The target was the predicted N-acetyltransferase YhbS from Halolactibacillus.

Target sequence, whose residues carry no prefix: MLTDCFRVTTHTLTPDIYIELRNKVAFKPYAYEDVVIALRHTLFSIVIFDGDKPVAIGRVVGDGRIVFFIKDVVIDPDYQRQSLGKMIMNEIDGYIDMVGCDGAYIALMATPGTEGFYEHLGFIQRPNDGLGAGMVKFLHK

Starting antibody Fv, with heavy (H:) and light (L:) chains each numbered sequentially: VH: QVQLVQSGAEVKKPGSSVKVSCKASGYNFLKYFMNWVRQAPGQGLEWMGEIFPEFGIIYYNEKFKAKATITADKSTSTAYMELSSLRSEDTAVYYCARGSEHNLYLMGYWGQGTTVTVSS VL: DIQMTQSPSSLSASVGDRVTITCRASQDVLIKLNWYQQKPGKAPKLLIYYANGLESGVPSRFSGSGSGTDFTFTISSLQPEDIATYFCQQDQFDTLTFGGGTKVEIK

Structure prediction before any mutation:
Amino acid sequence: MLTDCFRVTTHTLTPDIYIELRNKVAFKPYAYEDVVIALRHTLFSIVIFDGDKPVAIGRVVGDGRIVFFIKDVVIDPDYQRQSLGKMIMNEIDGYIDMVGCDGAYIALMATPGTEGFYEHLGFIQRPNDGLGAGMVKFLHK
Amino acid sequence: QVQLVQSGAEVKKPGSSVKVSCKASGYNFLKYFMNWVRQAPGQGLEWMGEIFPEFGIIYYNEKFKAKATITADKSTSTAYMELSSLRSEDTAVYYCARGSEHNLYLMGYWGQGTTVTVSS
Amino acid sequence: DIQMTQSPSSLSASVGDRVTITCRASQDVLIKLNWYQQKPGKAPKLLIYYANGLESGVPSRFSGSGSGTDFTFTISSLQPEDIATYFCQQDQFDTLTFGGGTKVEIK
Repeated sequence: MLTDCFRVTTHTLTPDIYIELRNKVAFKPYAYEDVVIALRHTLFSIVIFDGDKPVAIGRVVGDGRIVFFIKDVVIDPDYQRQSLGKMIMNEIDGYIDMVGCDGAYIALMATPGTEGFYEHLGFIQRPNDGLGAGMVKFLHK
Repeated sequence: QVQLVQSGAEVKKPGSSVKVSCKASGYNFLKYFMNWVRQAPGQGLEWMGEIFPEFGIIYYNEKFKAKATITADKSTSTAYMELSSLRSEDTAVYYCARGSEHNLYLMGYWGQGTTVTVSS
Repeated sequence: DIQMTQSPSSLSASVGDRVTITCRASQDVLIKLNWYQQKPGKAPKLLIYYANGLESGVPSRFSGSGSGTDFTFTISSLQPEDIATYFCQQDQFDTLTFGGGTKVEIK
């Protein structure tokens, strides 16, 4: 059974695993050097293994108290629909509950079709009557 | 096996410099941060800085930025730390330390230390 | 810089005793607090990472707990080979800092 084989680990996201999982879902590639720098400043990370194979990741950035941004929630396409996303989010919730203040701002950018999943976890979908749209800008050099 | 073998003890006069080496073996030198930590006689530990050898990414403790120069030689898998304008308070044991396999940002493996003595 | 204050600075205990060492950070380090053992004349050895993670090969009698500014390191049953100085260290911020150490001796 696949669920019996999954091992959830924390603080174990390496540059190799980061690049491997993102490449599997064709996310924008970042240079290895930039990943090394970025992960040095990551608050919390998760890797789920099937045996020795990394099959899902996630990480949290922010100030560790007031603002948290969930990034790089990536599941290997061959492992979809096996609750790996929920496993990642459970670990992230546990971390933020431990370190965050009352009223901490927890944000993410949901991929299309995942909005309901995050709403079930208590996230507020934007825009709505009281809240404007989320905004993203990509730096070009 | 992971091994970090440091250069031998040094006795130096004030105003001179010293270059401590840390030769790595048993792993991919390019994929881990190498840290430098000092311990003055009878004192605690002080982190001096770290380098990621593949790209030369260096972070210094600001206290030591004018004193220490951290470098790495990819071809010999050796990290270096050079101390300049030595003073008696620079007398210490200097350690190199590498990250753990599961988290390269920890100090999981340590060299044996290099004693640097600065005396007039 | 983040100040790391350990208590006590030294202690003596008998074999089999439970030993507790505390570490206080001057600012919130979340959970990024590590513990090291240093035997005389030897390099430090990482025992506990990120408050409560046990490093590979470290005996289970060693443990850690805490978050924020207050952390505890425990040896559940002191053994003769545990005579050493123990250091806490934070890595939440760009400059890593160590506590002053706690010397543990056998009575």

All structures were generated by computer and all binding effects predicted from them, not measured.

The first design swapped L:glycine 53 to asparagine and L:leucine 96 to tyrosine, and the predicted interaction strengthened. Neither original residue had held a steady contact. L:Asn53 only grazed Thr10 and His11, while L:Tyr96 lay against Arg40 and hydrogen-bonded to it. Nearby, L:Asp94 gained hydrogen bonds with Arg40 and His41. Tyrosine suits arginine, offering both a flat ring and a polar hydroxyl, though neither swap was tested alone. This design became the template, the best so far and the base for further swaps.

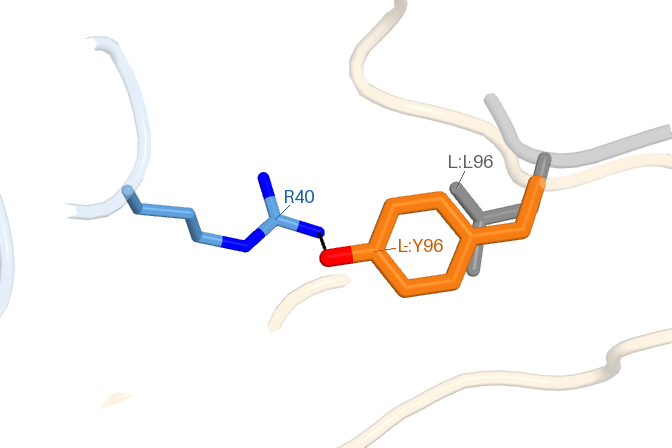
L:leucine 96 to tyrosine beside Arg40, with the old side chain in gray, the new in orange and the target in blue. In every panel, a dashed line is a polar contact in that particular model; some don't hold up in repeat predictions, and the text doesn't count them.

With L:isoleucine 31 to threonine, the modelled interface was better than the template's. Isoleucine had rested on Tyr95 and Met98, whereas threonine merely brushed these, His11 and Val99. L:Asp94 also lost its bond to His41. A smaller, more polar residue may sit more comfortably here, but the contacts did not explain the gain. The swap was kept.

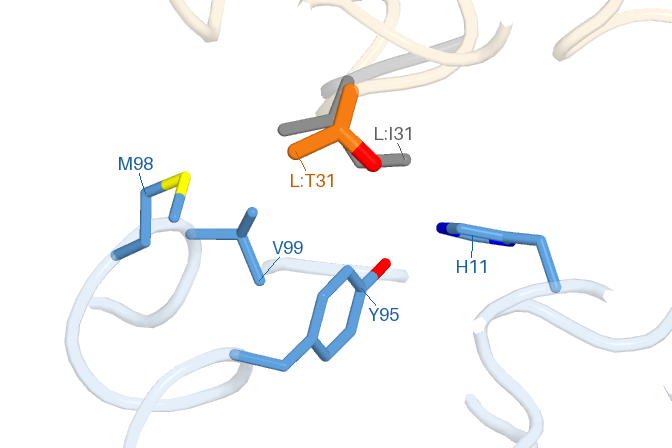
L:isoleucine 31 to threonine, with His11, Tyr95, Met98 and Val99.

With H:phenylalanine 33 to glycine and H:tyrosine 105 to asparagine, predicted binding went down sharply. Glycine gave up the ring's contact with Val36. H:Asn105 still met Arg40, but lost the tyrosine's packing against Leu39 and its hydrogen bonds to the backbone of Val36 and Arg40. The salt bridge from L:Asp94 to Arg40 also disappeared. Removing both rings probably hollowed out the interface, and new polar contacts elsewhere did not compensate. The template stood.

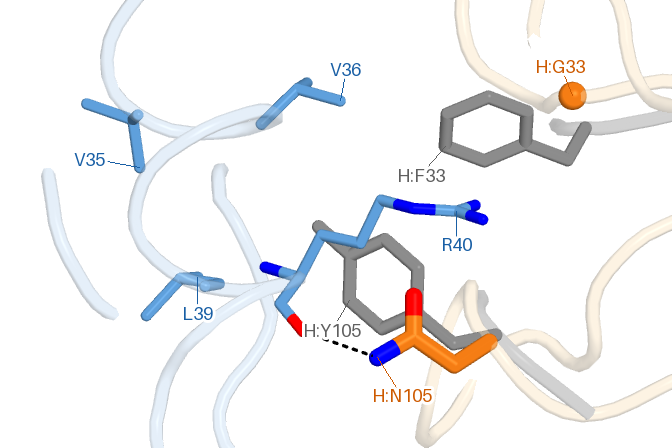
H:tyrosine 105 to asparagine and H:phenylalanine 33 to glycine, with Val35, Val36, Leu39 and Arg40.

Once H:asparagine 103 to glutamine was introduced, the computed interaction weakened greatly. Glutamine preserved the hydrogen bond to the His11 backbone and even added packing there, while H:Phe33 gained contact with Arg40 and H:Ile57 lost contact with Glu33. These shifts hardly accounted for so large a drop; perhaps the extra methylene strained the loop. The swap was discarded.

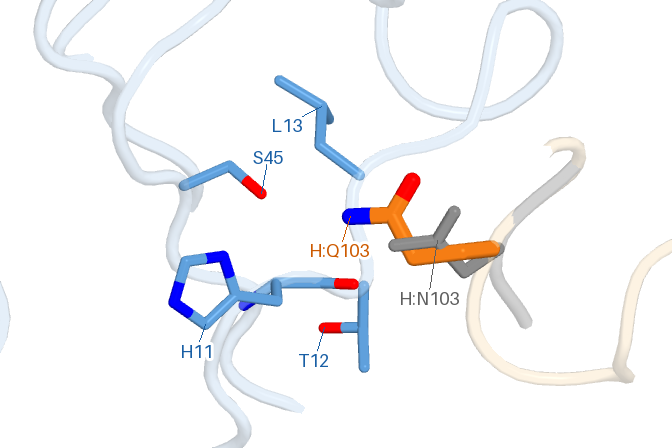
H:asparagine 103 to glutamine, with His11, Thr12, Leu13 and Ser45.

The next design combined H:phenylalanine 52 to isoleucine, H:tyrosine 59 to arginine, H:tyrosine 105 to asparagine and L:leucine 30 to phenylalanine. Its predicted interface was far worse than the template's. The original heavy-chain rings had covered Val36, Leu39 and Arg40, and L:Leu30 had touched Gly64 and Val99. The variant could not be placed reliably on the target, so its contacts were unknown. Lost rings and a positive charge near Arg40 were plausible causes, and none of the swaps was kept.

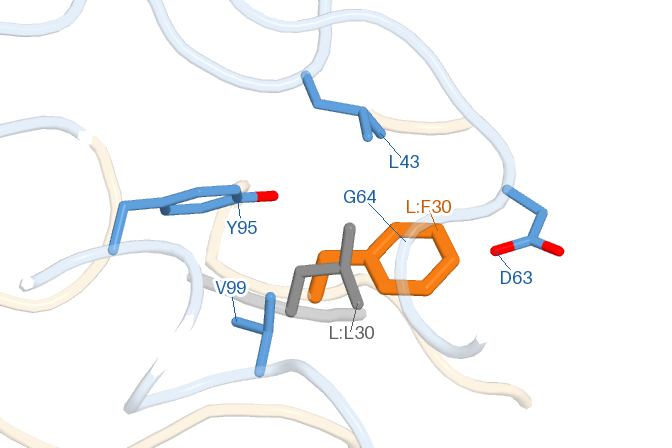
L:leucine 30 to phenylalanine, with Leu43, Asp63, Gly64, Tyr95 and Val99.

With H:leucine 104 to isoleucine and L:leucine 30 to valine, expected binding went up. Each position kept its partners, Pro15 for H:Ile104 and Gly64 and Val99 for L:Val30. Elsewhere, H:Lys31 settled against Asp16 and formed a salt bridge. Both new residues branch close to the backbone, which may have steadied their loops while preserving hydrophobic contact. The pair entered the template.

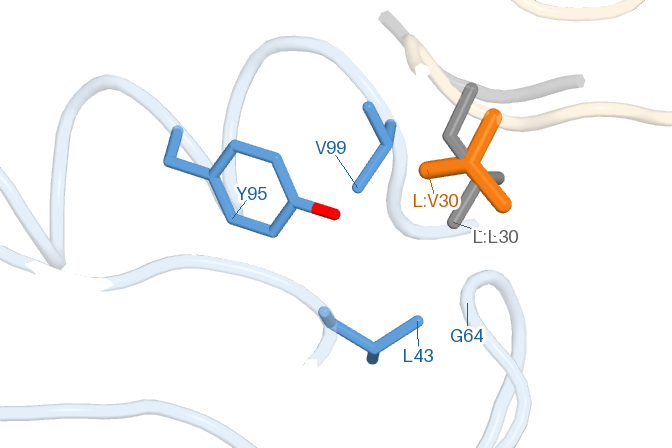
L:leucine 30 to valine, with Leu43, Gly64, Tyr95 and Val99.

Once H:lysine 31 to aspartate and H:isoleucine 57 to tyrosine were introduced, the predicted interaction became much weaker. The salt bridge to Asp16 gave way to neighbouring negative charges. H:Ile57 had nestled against Glu33, Val36 and Ile37, but the larger tyrosine found no lasting partner. Arg40 also lost its packing with H:Tyr59 and its salt bridge with L:Asp94. Repulsion and poor fit could both have contributed, and the design was dropped.

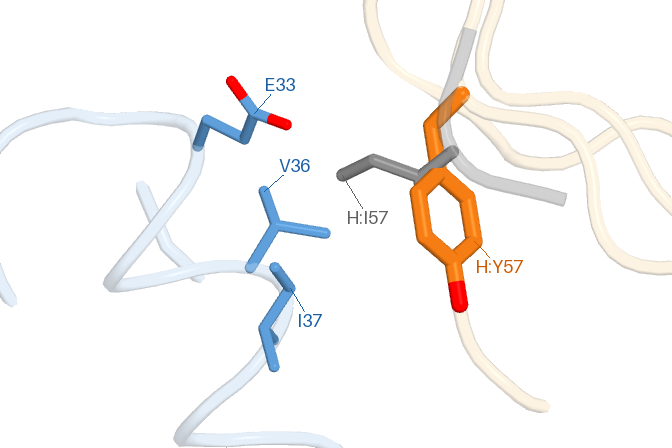
H:isoleucine 57 to tyrosine, with Glu33, Val36 and Ile37.

For H:glutamate 101 to aspartate, the modelled interface was about equal to the template's. Glutamate had only skimmed Thr14, and the shorter aspartate made no consistent contact. With the charge conserved, there was apparently little to lose. The template kept glutamate.

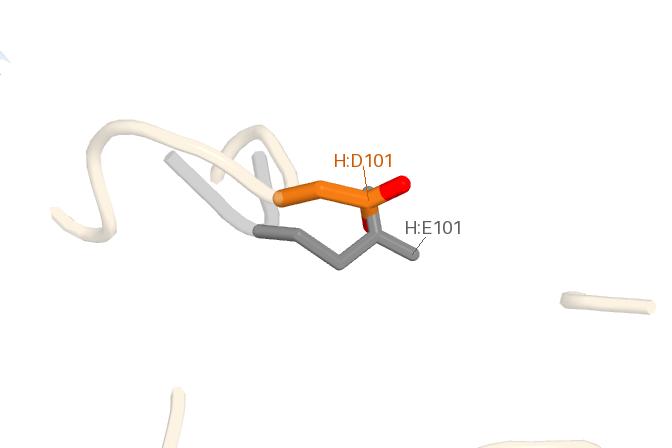
H:glutamate 101 to aspartate, with no target residue near enough to draw.

With H:glutamate 50 to glutamine and L:tyrosine 50 to phenylalanine, predicted binding stayed roughly level. H:Gln50 replaced a salt bridge to Arg40 with a hydrogen bond, and L:Phe50 leaned on His11 as tyrosine had. This suggested that a neutral polar partner could serve at the first site and a bare ring at the second. Neither swap was adopted.

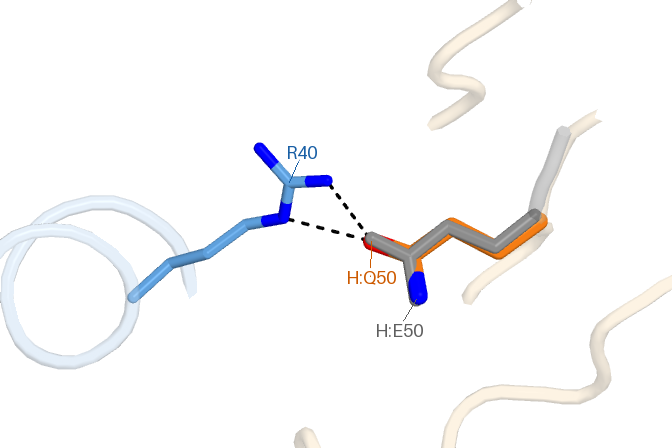
H:glutamate 50 to glutamine, beside Arg40.

After H:histidine 102 to tyrosine and L:valine 30 to isoleucine, the computed interaction persisted essentially unaltered. H:Tyr102 kept the contact with Thr12 and reached Ile17 and Phe49, while L:Ile30 stayed on Gly64 and Val99. H:Tyr105 gained a hydrogen bond to the Arg40 backbone. Additional contacts thus did not guarantee a better prediction, and the template was unchanged.

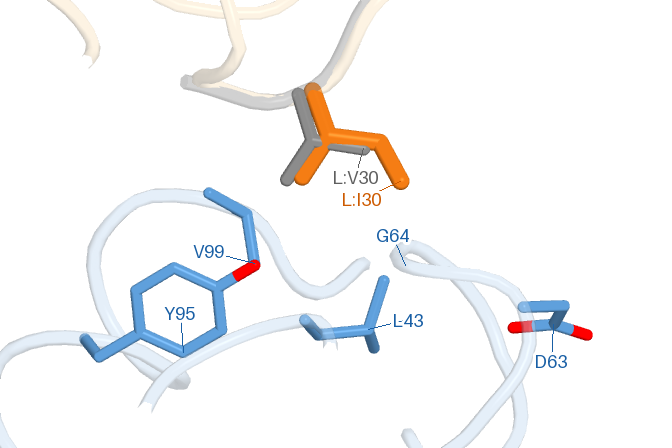
L:valine 30 to isoleucine, with Leu43, Asp63, Gly64, Tyr95 and Val99.

Another design brought together H:glycine 56 to aspartate, H:isoleucine 58 to leucine, L:aspartate 91 to threonine and L:threonine 95 to glutamate. Its predicted interface was better than the template's. None of these positions touched the target steadily, before or after, yet H:Tyr105 regained its hydrogen bond to the Arg40 backbone and L:Asp94 its bond to His41. The benefit was presumably indirect, through loop shape or charge, and could not be assigned to any one swap. All four were carried forward.

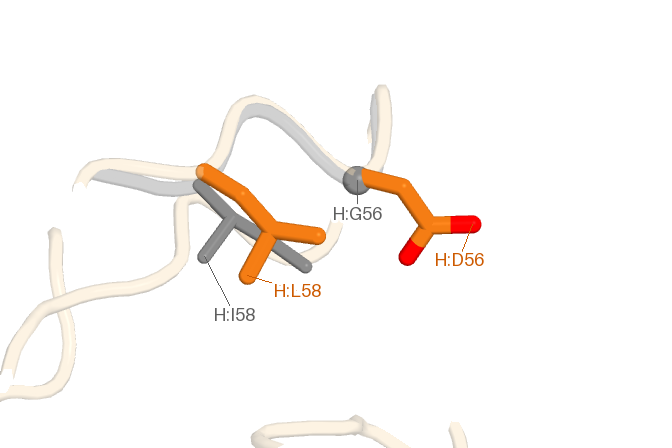
H:glycine 56 to aspartate and H:isoleucine 58 to leucine, with no target residue near enough to draw.

With H:tyrosine 105 to valine, expected binding went down. Valine still touched Arg40, but lost Leu39 and had no hydroxyl to offer the backbone of Val36 and Arg40. New packing by H:Phe33 and H:Ile104 did not make up the difference. Because this swap came alone, it showed directly that the predictions valued the tyrosine, which stayed in the template.

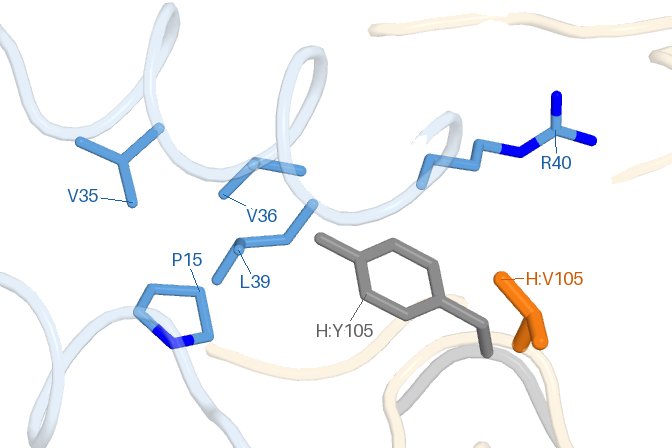
H:tyrosine 105 to valine, with Pro15, Val35, Val36, Leu39 and Arg40.

Once H:lysine 31 to isoleucine and L:threonine 31 to phenylalanine were introduced, the modelled interaction weakened severely. Lysine had lain against Tyr32 and paired with Asp16; isoleucine grazed both and could form no salt bridge. L:Phe31 kept threonine's contact with Tyr95 and added His11 and Phe44. Either that packing failed to offset the lost charge pair, or the bulk was itself unwelcome. Both swaps were rejected.

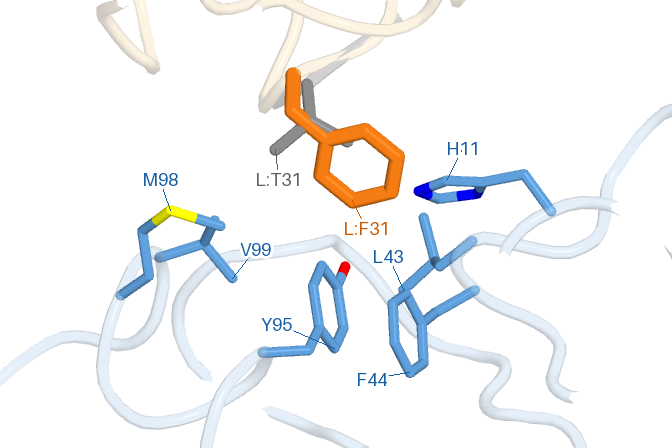
L:threonine 31 to phenylalanine, with His11, Phe44, Tyr95 and their neighbours.

For L:valine 30 to isoleucine alone, the predicted interface roughly matched the template's. Both residues sat against Gly64 and Val99, so the extra carbon seemed to fit without adding anything. Valine was retained.

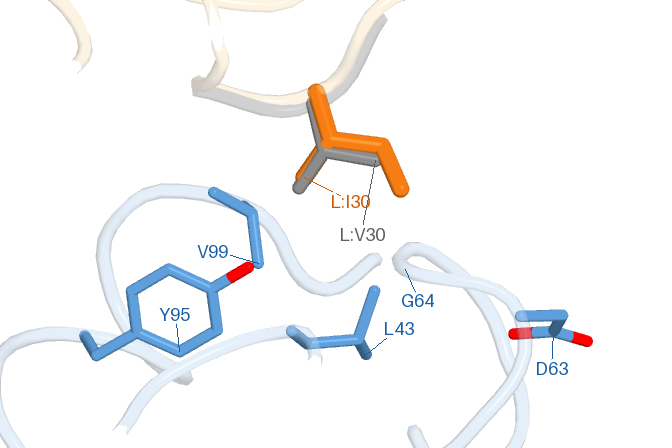
L:valine 30 to isoleucine, among Leu43, Asp63, Gly64, Tyr95 and Val99.

With H:glutamate 50 to leucine, H:tyrosine 59 to glutamate, H:tyrosine 105 to glutamine and L:glutamine 92 to methionine, predicted binding fell steeply. H:Leu50 lost the salt bridge to Arg40, although H:Glu59 formed a new one. H:Gln105 still touched Arg40 but bonded to the backbone of Leu39 instead of Val36 and Arg40. L:Met92, like glutamine, scarcely reached Leu43. Meanwhile, L:Asp94 lost its polar links to Arg40 and His41. A new charge pair apparently could not replace the network around Arg40, and the design was set aside.

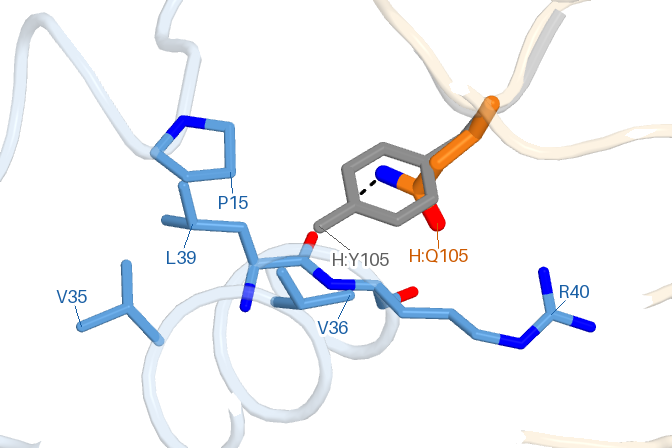
H:tyrosine 105 to glutamine, with Pro15, Val35, Val36, Leu39 and Arg40.

The best design overall was therefore the eleventh, with a confidently modelled interface and far better predicted binding than the start. It carried H:Asp56, H:Leu58, H:Ile104, L:Val30, L:Thr31, L:Asn53, L:Thr91, L:Glu95 and L:Tyr96.

Its sequence was: VH: QVQLVQSGAEVKKPGSSVKVSCKASGYNFLKYFMNWVRQAPGQGLEWMGEIFPEFDILYYNEKFKAKATITADKSTSTAYMELSSLRSEDTAVYYCARGSEHNIYLMGYWGQGTTVTVSS VL: DIQMTQSPSSLSASVGDRVTITCRASQDVVTKLNWYQQKPGKAPKLLIYYANNLESGVPSRFSGSGSGTDFTFTISSLQPEDIATYFCQQTQFDEYTFGGGTKVEIK

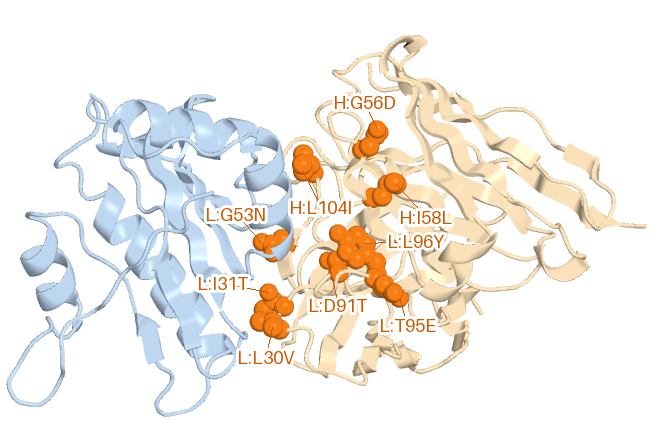
The final complex, with the target in pale blue, the binder in pale orange and side chains changed from the start as orange spheres.

Above all, the predictions favored surrounding Arg40 with rings and polar partners: H:Tyr59, H:Tyr105, L:Tyr96, L:Asp94, and glutamate or glutamine at H:50. Every design that replaced H:Tyr105 fared worse. Alongside, the hydrophobic H:Phe33, H:Phe52, H:Phe55 and H:Ile57 covered the helix from Tyr32 to Ile37, though none was tested alone.

Around this core, the predictions favored a positive H:Lys31 opposite Asp16, asparagine rather than glutamine at H:103 against the His11 backbone, and a ring at L:50 beside that histidine. Branched side chains suited the other packing sites: isoleucine at H:104 on Pro15, valine or isoleucine at L:30 on Gly64 and Val99, and the small, polar threonine at L:31 near Tyr95. Loop positions outside the contact surface also mattered. The predictions disfavored designs that stripped the central rings, removed or reversed the charge facing Asp16, or placed bulky aromatics at H:57, L:30 or L:31, although most of those swaps were seen only in combination.